Scientist: What is the target?

Colleague: A methylthioribose-1-phosphate isomerase from Thermodesulfobacteriota, or possibly one domain of it. The site is a mostly helical surface rich in leucine and tyrosine. All structures and binding outcomes here come from modelling, not measurement.

Scientist: The target sequence is: MRLEKLNSLSLLWGIPSKEGLKKIKKTNSVFIPEMRPYILGLKVAERLNKEGVKPIYVTDNMLGLLFYKQKIKEVLFFYKKMENGHFWGICGSLYVCLLSHLHQVPIKALKGEEIDLRVFDQDALTIDGCLFFKNAAVEAKDEYVPMEFIK

The starting minibinder, our 67-residue baseline, is: SDELTDEDKRIIKVYYLLYYLLSAFDPSAVDEVEEALNEILRESGNREIYRKARELFEIAKRVRFGR

The predicted pose of the binder on its target:
Amino acid sequence: MRLEKLNSLSLLWGIPSKEGLKKIKKTNSVFIPEMRPYILGLKVAERLNKEGVKPIYVTDNMLGLLFYKQKIKEVLFFYKKMENGHFWGICGSLYVCLLSHLHQVPIKALKGEEIDLRVFDQDALTIDGCLFFKNAAVEAKDEYVPMEFIK
Amino acid sequence: SDELTDEDKRIIKVYYLLYYLLSAFDPSAVDEVEEALNEILRESGNREIYRKARELFEIAKRVRFGR
Repeated sequence: MRLEKLNSLSLLWGIPSKEGLKKIKKTNSVFIPEMRPYILGLKVAERLNKEGVKPIYVTDNMLGLLFYKQKIKEVLFFYKKMENGHFWGICGSLYVCLLSHLHQVPIKALKGEEIDLRVFDQDALTIDGCLFFKNAAVEAKDEYVPMEFIK
Repeated sequence: SDELTDEDKRIIKVYYLLYYLLSAFDPSAVDEVEEALNEILRESGNREIYRKARELFEIAKRVRFGR
């Protein structure tokens, strides 16, 4: 993928709700990070594709470069809950929101869906004898995001 | 299919070290990350990435460890 050819796109972080997905135009492409350690990005990309939104899957370590080169026009931050003036999101939420703050990229905070982490406690699914992943670590801490990083 | 430049690779490393700092349990990560950042940035003449890295590092220390 050539970064120079990409228009600025939305970046999705978190597990989108169905209502939140309705806010994404079907003609748009959206950056979908892998969202380690659970590698949630694959499931999110599958859901976007079913909704007619073109996902562009990126590794988490590429996010800094995308922000630095101004390839992210907004962040769709899907939080788990909001308490005491803070948003709670999956592991990596603080990093993404802080990058958005530092690079002056607007954040749209949207209520996401909760995940069933027990899916990631199991051995990887075997499909036709293929192992997709093994014993994913499920000890990812939820992170609060201070309001100063949300525009 | 252009490849990443050396400066692109430095930018990736710098930001990912700061992601590591934000995710670390142990405050010893502050010194480890600072040393690694200084090593990487010594080779770069890019003052913009230096300023962003310093700003992010100081915020990450404060937010993660109260420093």

What consequence do Ser1Gln, Phe25Gln, Lys52Tyr and Val63Ile have for binding?

Colleague: Essentially none is predicted, so the baseline stays. Binder Tyr52 trades lysine's hydrogen bond to the target's Leu102 backbone for packing against Tyr68 and Leu102, while still touching His103. Binder Ile63 keeps valine's partners, and Asp2 loses a salt bridge. Gains and losses may cancel.

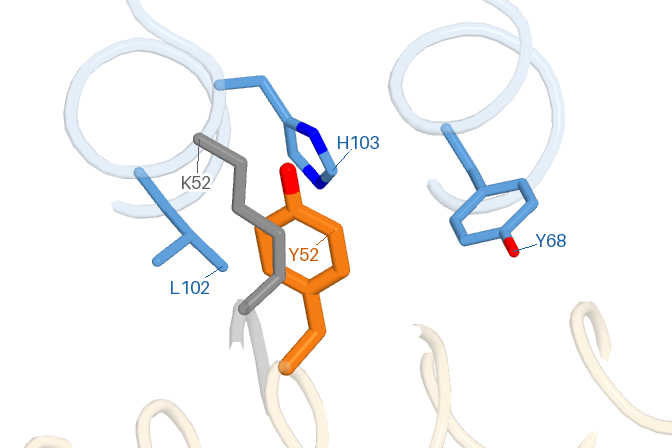
Lys52Tyr beside target Tyr68, Leu102 and His103, with the old side chain gray, the new orange and target residues blue. Each close-up shows one of several predicted models, with close polar atoms joined by dashes; the discussion ignores those that don't recur across predictions.

Scientist: Is binding preserved with Tyr19Ile and Ile59Leu?

Colleague: No, predicted binding is greatly reduced. In the binder's first helix, Ile19 keeps target Tyr95 but loses Gly92, while binder Ile12 and Tyr16 lose target Asn61. Binder Leu59 retains isoleucine's contacts. The branched Ile19 may unseat the first helix, but neither substitution is tested alone.

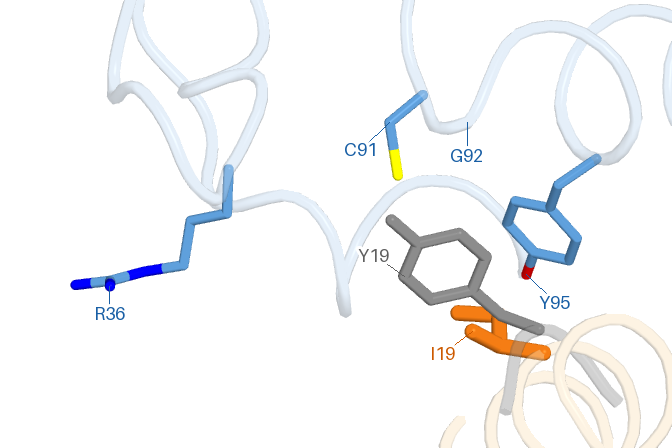
Tyr19Ile with target Arg36, Cys91, Gly92 and Tyr95.

Scientist: What do Ser1Ala, Asp2Met, Tyr16Phe and Leu56Glu do to affinity?

Colleague: Predicted affinity holds steady, and none is kept. Binder Phe16 exchanges target Asp60 for Phe132 and Phe133, while binder Glu56 leaves target Leu98 and hydrogen-bonds to His103. The binder's N-terminus swaps its salt bridge with target Arg2 for backbone hydrogen bonds to Met1. These gains may offset hydrogen bonds lost by binder Asn46 and Lys52.

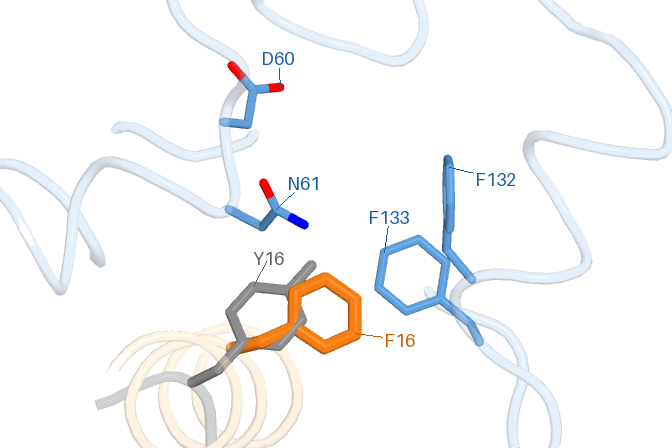
Tyr16Phe with target Asp60, Asn61, Phe132 and Phe133.

Scientist: Is the effect of Asp8Gly and Val63Tyr positive, negative or null?

Colleague: Strongly negative, by prediction. Binder Gly8 loses the salt bridge to target Lys69 and only grazes Leu65; glycine also tends to destabilize helices. Binder Tyr63 meets target Pro146 instead of Leu94 and Phe149, perhaps being too bulky for valine's place.

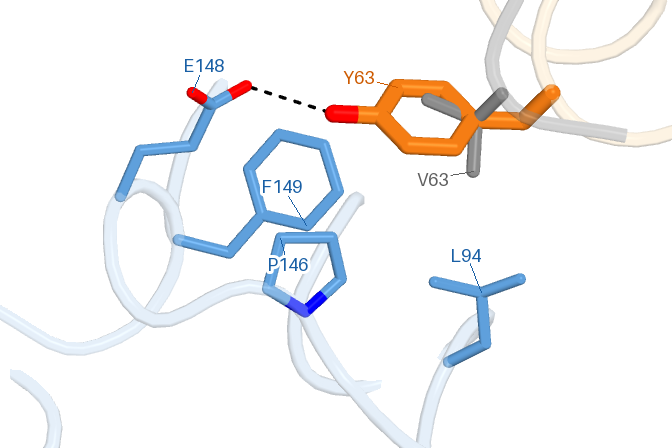
Val63Tyr with target Leu94, Pro146, Glu148 and Phe149.

Scientist: Does the variant with Leu56Glu and Ile59Tyr bind less or more avidly?

Colleague: Far less avidly in the model, with no reliable placement. Both original side chains, in the binder's third helix, cover target Leu98. Glu56 is tolerated in the earlier combination, so suspicion falls on the large Tyr59, or on changing both together.

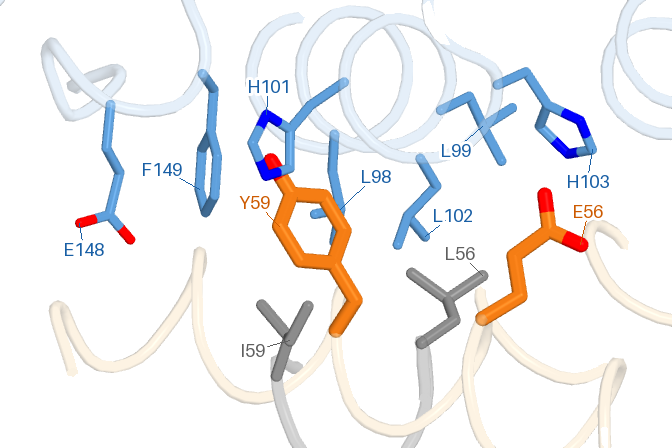
Ile59Tyr and Leu56Glu overlaid on the earlier design's pose, near target Leu98, Leu102, His103 and Phe149.

Scientist: How does binding shift, if at all, with Asp8Phe and Val63Tyr?

Colleague: Computed binding shifts sharply downward, and the pose is uncertain. Phenylalanine cannot replace aspartate's salt bridge to target Lys69. Both Tyr63 variants also remove that charge, so the two effects cannot be separated.

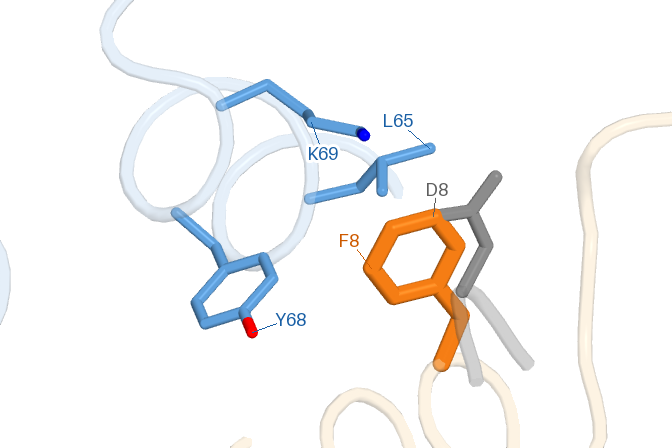
Asp8Phe with target Leu65, Tyr68 and Lys69.

Scientist: What follows for binding from Ile11Val, Asn46Arg, Ile49Val and Glu55Leu?

Colleague: It is predicted to become much weaker. Target Tyr68 loses its hydrogen bond with binder Asn46 and its packing with binder Glu48. Both new valines still touch that ring but offer less hydrophobic surface, while binder Leu55 stays against target Leu102. A looser enclosure of the ring is a plausible cause.

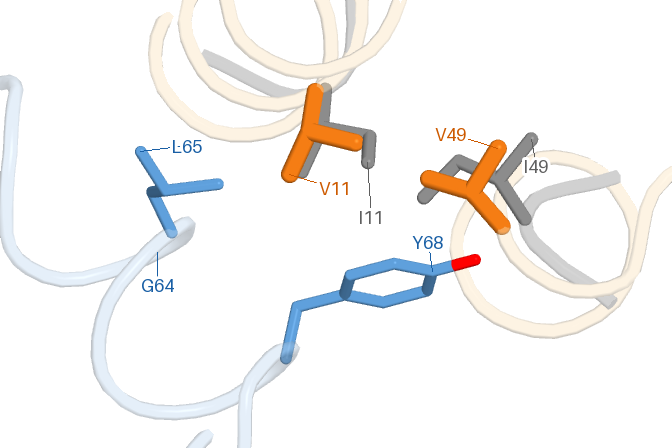
Ile11Val and Ile49Val with target Gly64, Leu65 and Tyr68.

Scientist: Does binding hold up with Ile11Gln and Tyr15Gln?

Colleague: No, it is expected to fall steeply, and no dependable pose emerges. In the baseline, binder Tyr15 lies against target Gly64, Tyr68 and Leu99 and hydrogen-bonds to His103, while binder Ile11 covers target Leu65 and Tyr68. Polar glutamines probably suit this largely nonpolar patch poorly.

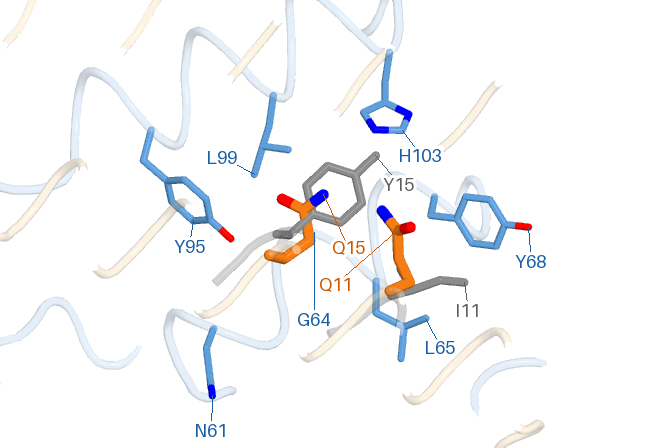
Tyr15Gln and Ile11Gln with target Gly64, Leu65, Tyr68, Leu99 and His103.

Scientist: What do Ser1Tyr and Leu56Met do to affinity?

Colleague: Nothing meaningful in the prediction, so the baseline stands. Binder Met56 keeps target Leu98 and Leu102 and adds Tyr95 and Leu99, while binder Tyr1 finds no lasting partner. Binder Tyr15 loses its hydrogen bond to target Tyr95, perhaps offsetting the extra packing.

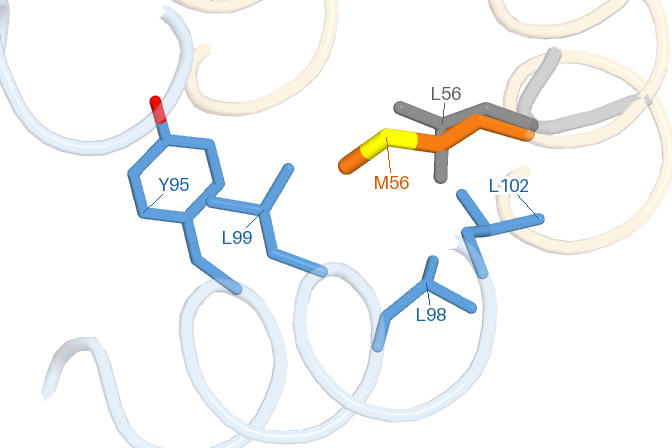
Leu56Met with target Tyr95, Leu98, Leu99 and Leu102.

Scientist: Is the effect of Ser1Glu and Phe25Lys positive, negative or null?

Colleague: Negative, as modelled. Binder Lys25, in a loop, gains contact with target Glu139, but binder position 1 stops brushing target Arg2, and binder Tyr16 loses target Asp60. These small changes don't clearly explain the drop.

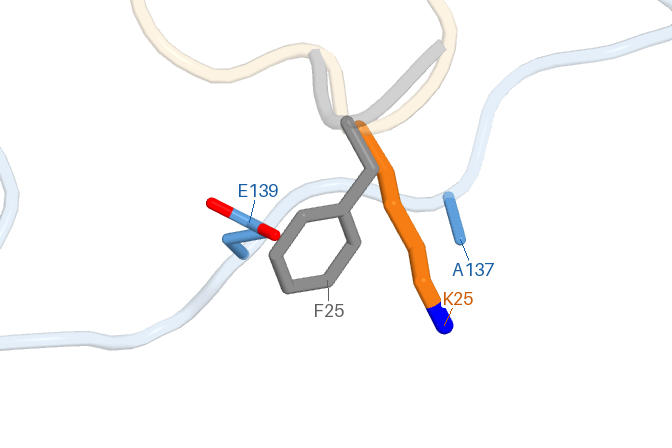
Phe25Lys near target Ala137 and Glu139, with the old binder overlaid on the new pose.

Scientist: Does the variant with Ile12Val and Ser23Arg bind less or more avidly?

Colleague: More avidly, by prediction, and it becomes the baseline. Where serine has no stable partner, binder Arg23 reaches target Cys91 and Val138 and hydrogen-bonds to the Glu139 backbone. The smaller binder Val12 releases target Met62, which binder Leu4 picks up. The extended interface may help, though neither substitution can take sole credit.

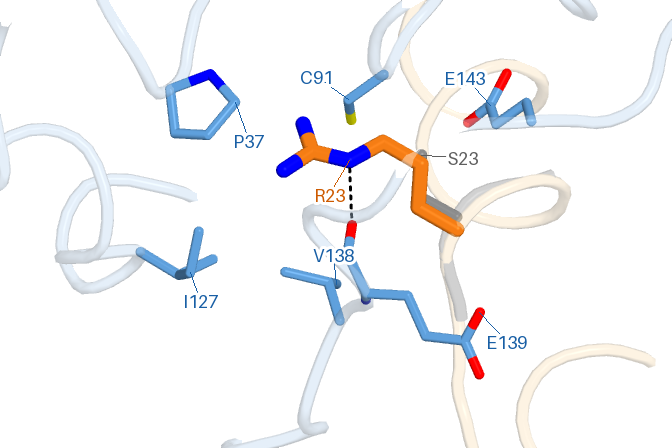
Ser23Arg near target Cys91, Val138 and Glu139, with the old binder overlaid on the new pose.

Scientist: How does binding shift with Asp8Glu, Tyr16Ser, Tyr19Asp and Ile59Met?

Colleague: Predicted binding shifts upward, and all four join the baseline. Binder Glu8 keeps the salt bridge to target Lys69 and now packs against it too, though still near the target's like-charged Glu4. Flexible binder Met59 keeps target Leu98 and exchanges Phe149 for His101 and Leu102. Binder Arg23 gains a hydrogen bond to the target's Arg36 backbone and loses one to Glu139. Binder Ser16 and Asp19 pack less than the tyrosines, so the gain may arise elsewhere.

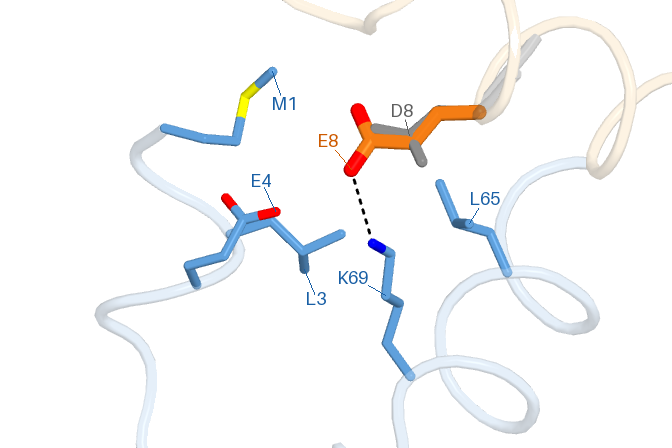
Asp8Glu with target Glu4, Leu65 and Lys69.

Scientist: What consequence do Glu8Ile and Leu56Val have?

Colleague: Modelled binding becomes far weaker, without a trustworthy pose. Binder Ile8 cannot form the salt bridge to target Lys69, and the shorter binder Val56 may fit poorly against target Leu98 and Leu102. Either could be responsible.

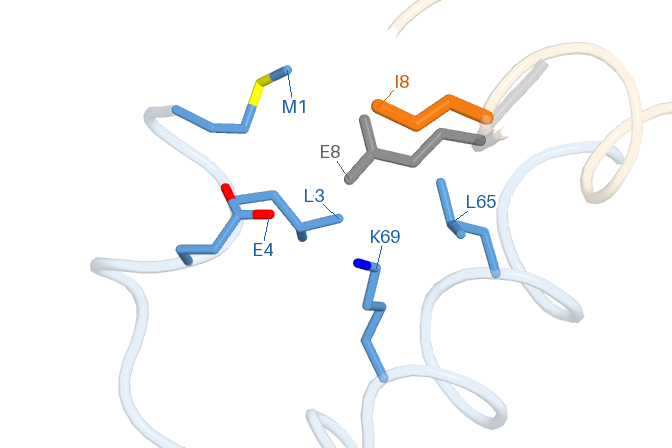
Glu8Ile overlaid on the earlier design's pose, near target Glu4, Leu65 and Lys69.

Scientist: Is binding preserved with Arg23Leu and Phe25Arg?

Colleague: Yes, essentially preserved in the prediction, and the baseline is unchanged. Binder Leu23 gives up target Arg36 and Cys91 for Val138, while binder Arg25 forms a salt bridge with target Glu139. One polar link may compensate for the other.

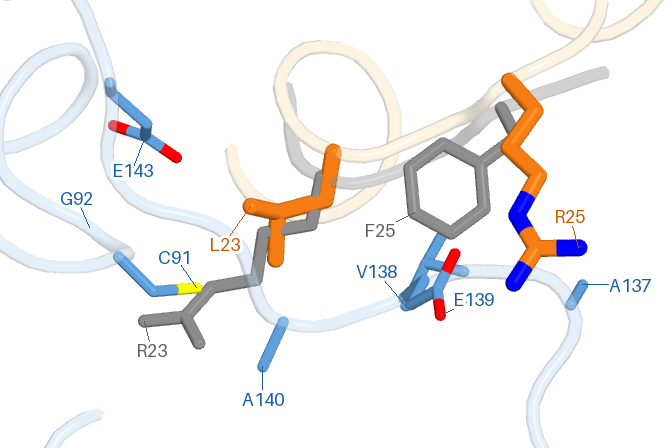
Arg23Leu and Phe25Arg with target Cys91, Val138 and Glu139.

Scientist: What do Glu48Gln and Val63Ala do to affinity?

Colleague: Computed affinity stays about level, so neither is adopted. Binder Gln48 adds a hydrogen bond to target Tyr68, while binder Ala63 loses target Leu94 but keeps Phe149. A smaller side chain seems tolerable there, at least in this pairing.

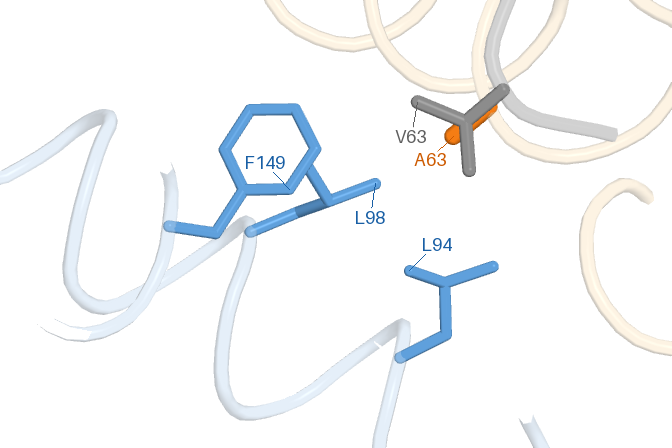
Val63Ala with target Leu94, Leu98 and Phe149.

Scientist: Is the effect of Tyr15Ile and Asn46Trp positive, negative or null?

Colleague: Strongly negative in the model, which cannot place the binder reliably. Binder Ile15 lacks the ring and hydroxyl that reach target Leu99 and His103. Bulky binder Trp46 probably cannot reproduce asparagine's hydrogen bond to target Tyr68.

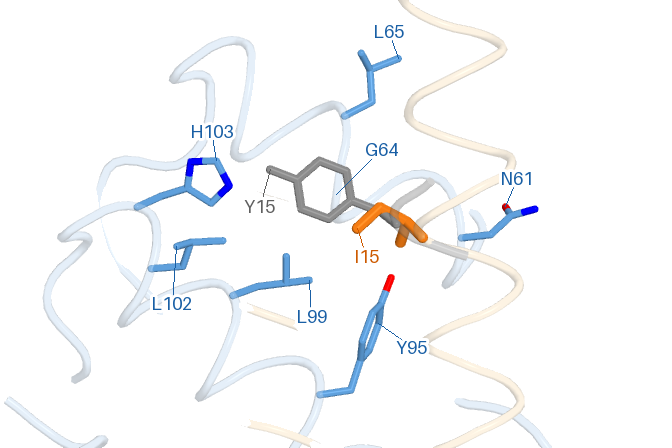
Tyr15Ile with target Gly64, Tyr95, Leu99 and His103.

Scientist: Which design is best overall?

Colleague: The one carrying Asp8Glu, Ile12Val, Tyr16Ser, Tyr19Asp, Ser23Arg and Ile59Met. It has a confidently modelled interface and is predicted to bind better than the start: SDELTDEEKRIVKVYSLLDYLLRAFDPSAVDEVEEALNEILRESGNREIYRKARELFEMAKRVRFGR

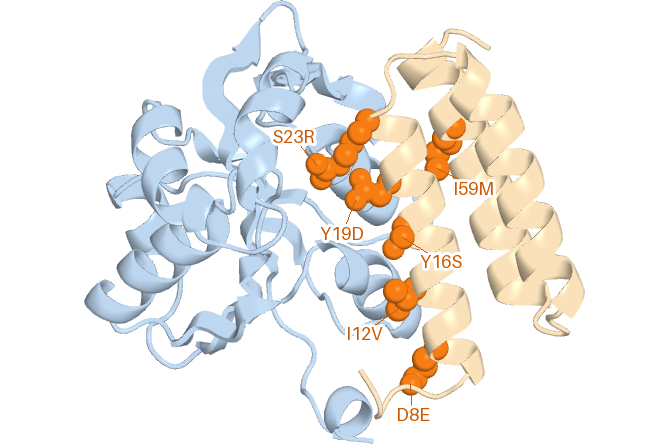
The final complex, with the target pale blue, the binder pale orange and side chains that differ from the start as orange spheres.

Scientist: What does this target want from a binder?

Colleague: The substitutions come in groups, so each preference is an inference. The predictions favor tyrosine at binder position 15, with binder Ile11, Ile49 and the hydrogen-bonding Asn46 around target Tyr68. They favor an acidic side chain at binder position 8 facing target Lys69, and nonpolar ones at binder positions 22, 56, 59 and 63 over target Leu94, Leu98 and Leu102, although 56 can accept glutamate in one combination. At the edge, arginine at binder position 23 or 25 can supply a polar link.

They disfavor combinations that remove the acid at 8, replace binder Tyr15, loosen the packing around target Tyr68, or put tyrosine at binder position 59 or 63.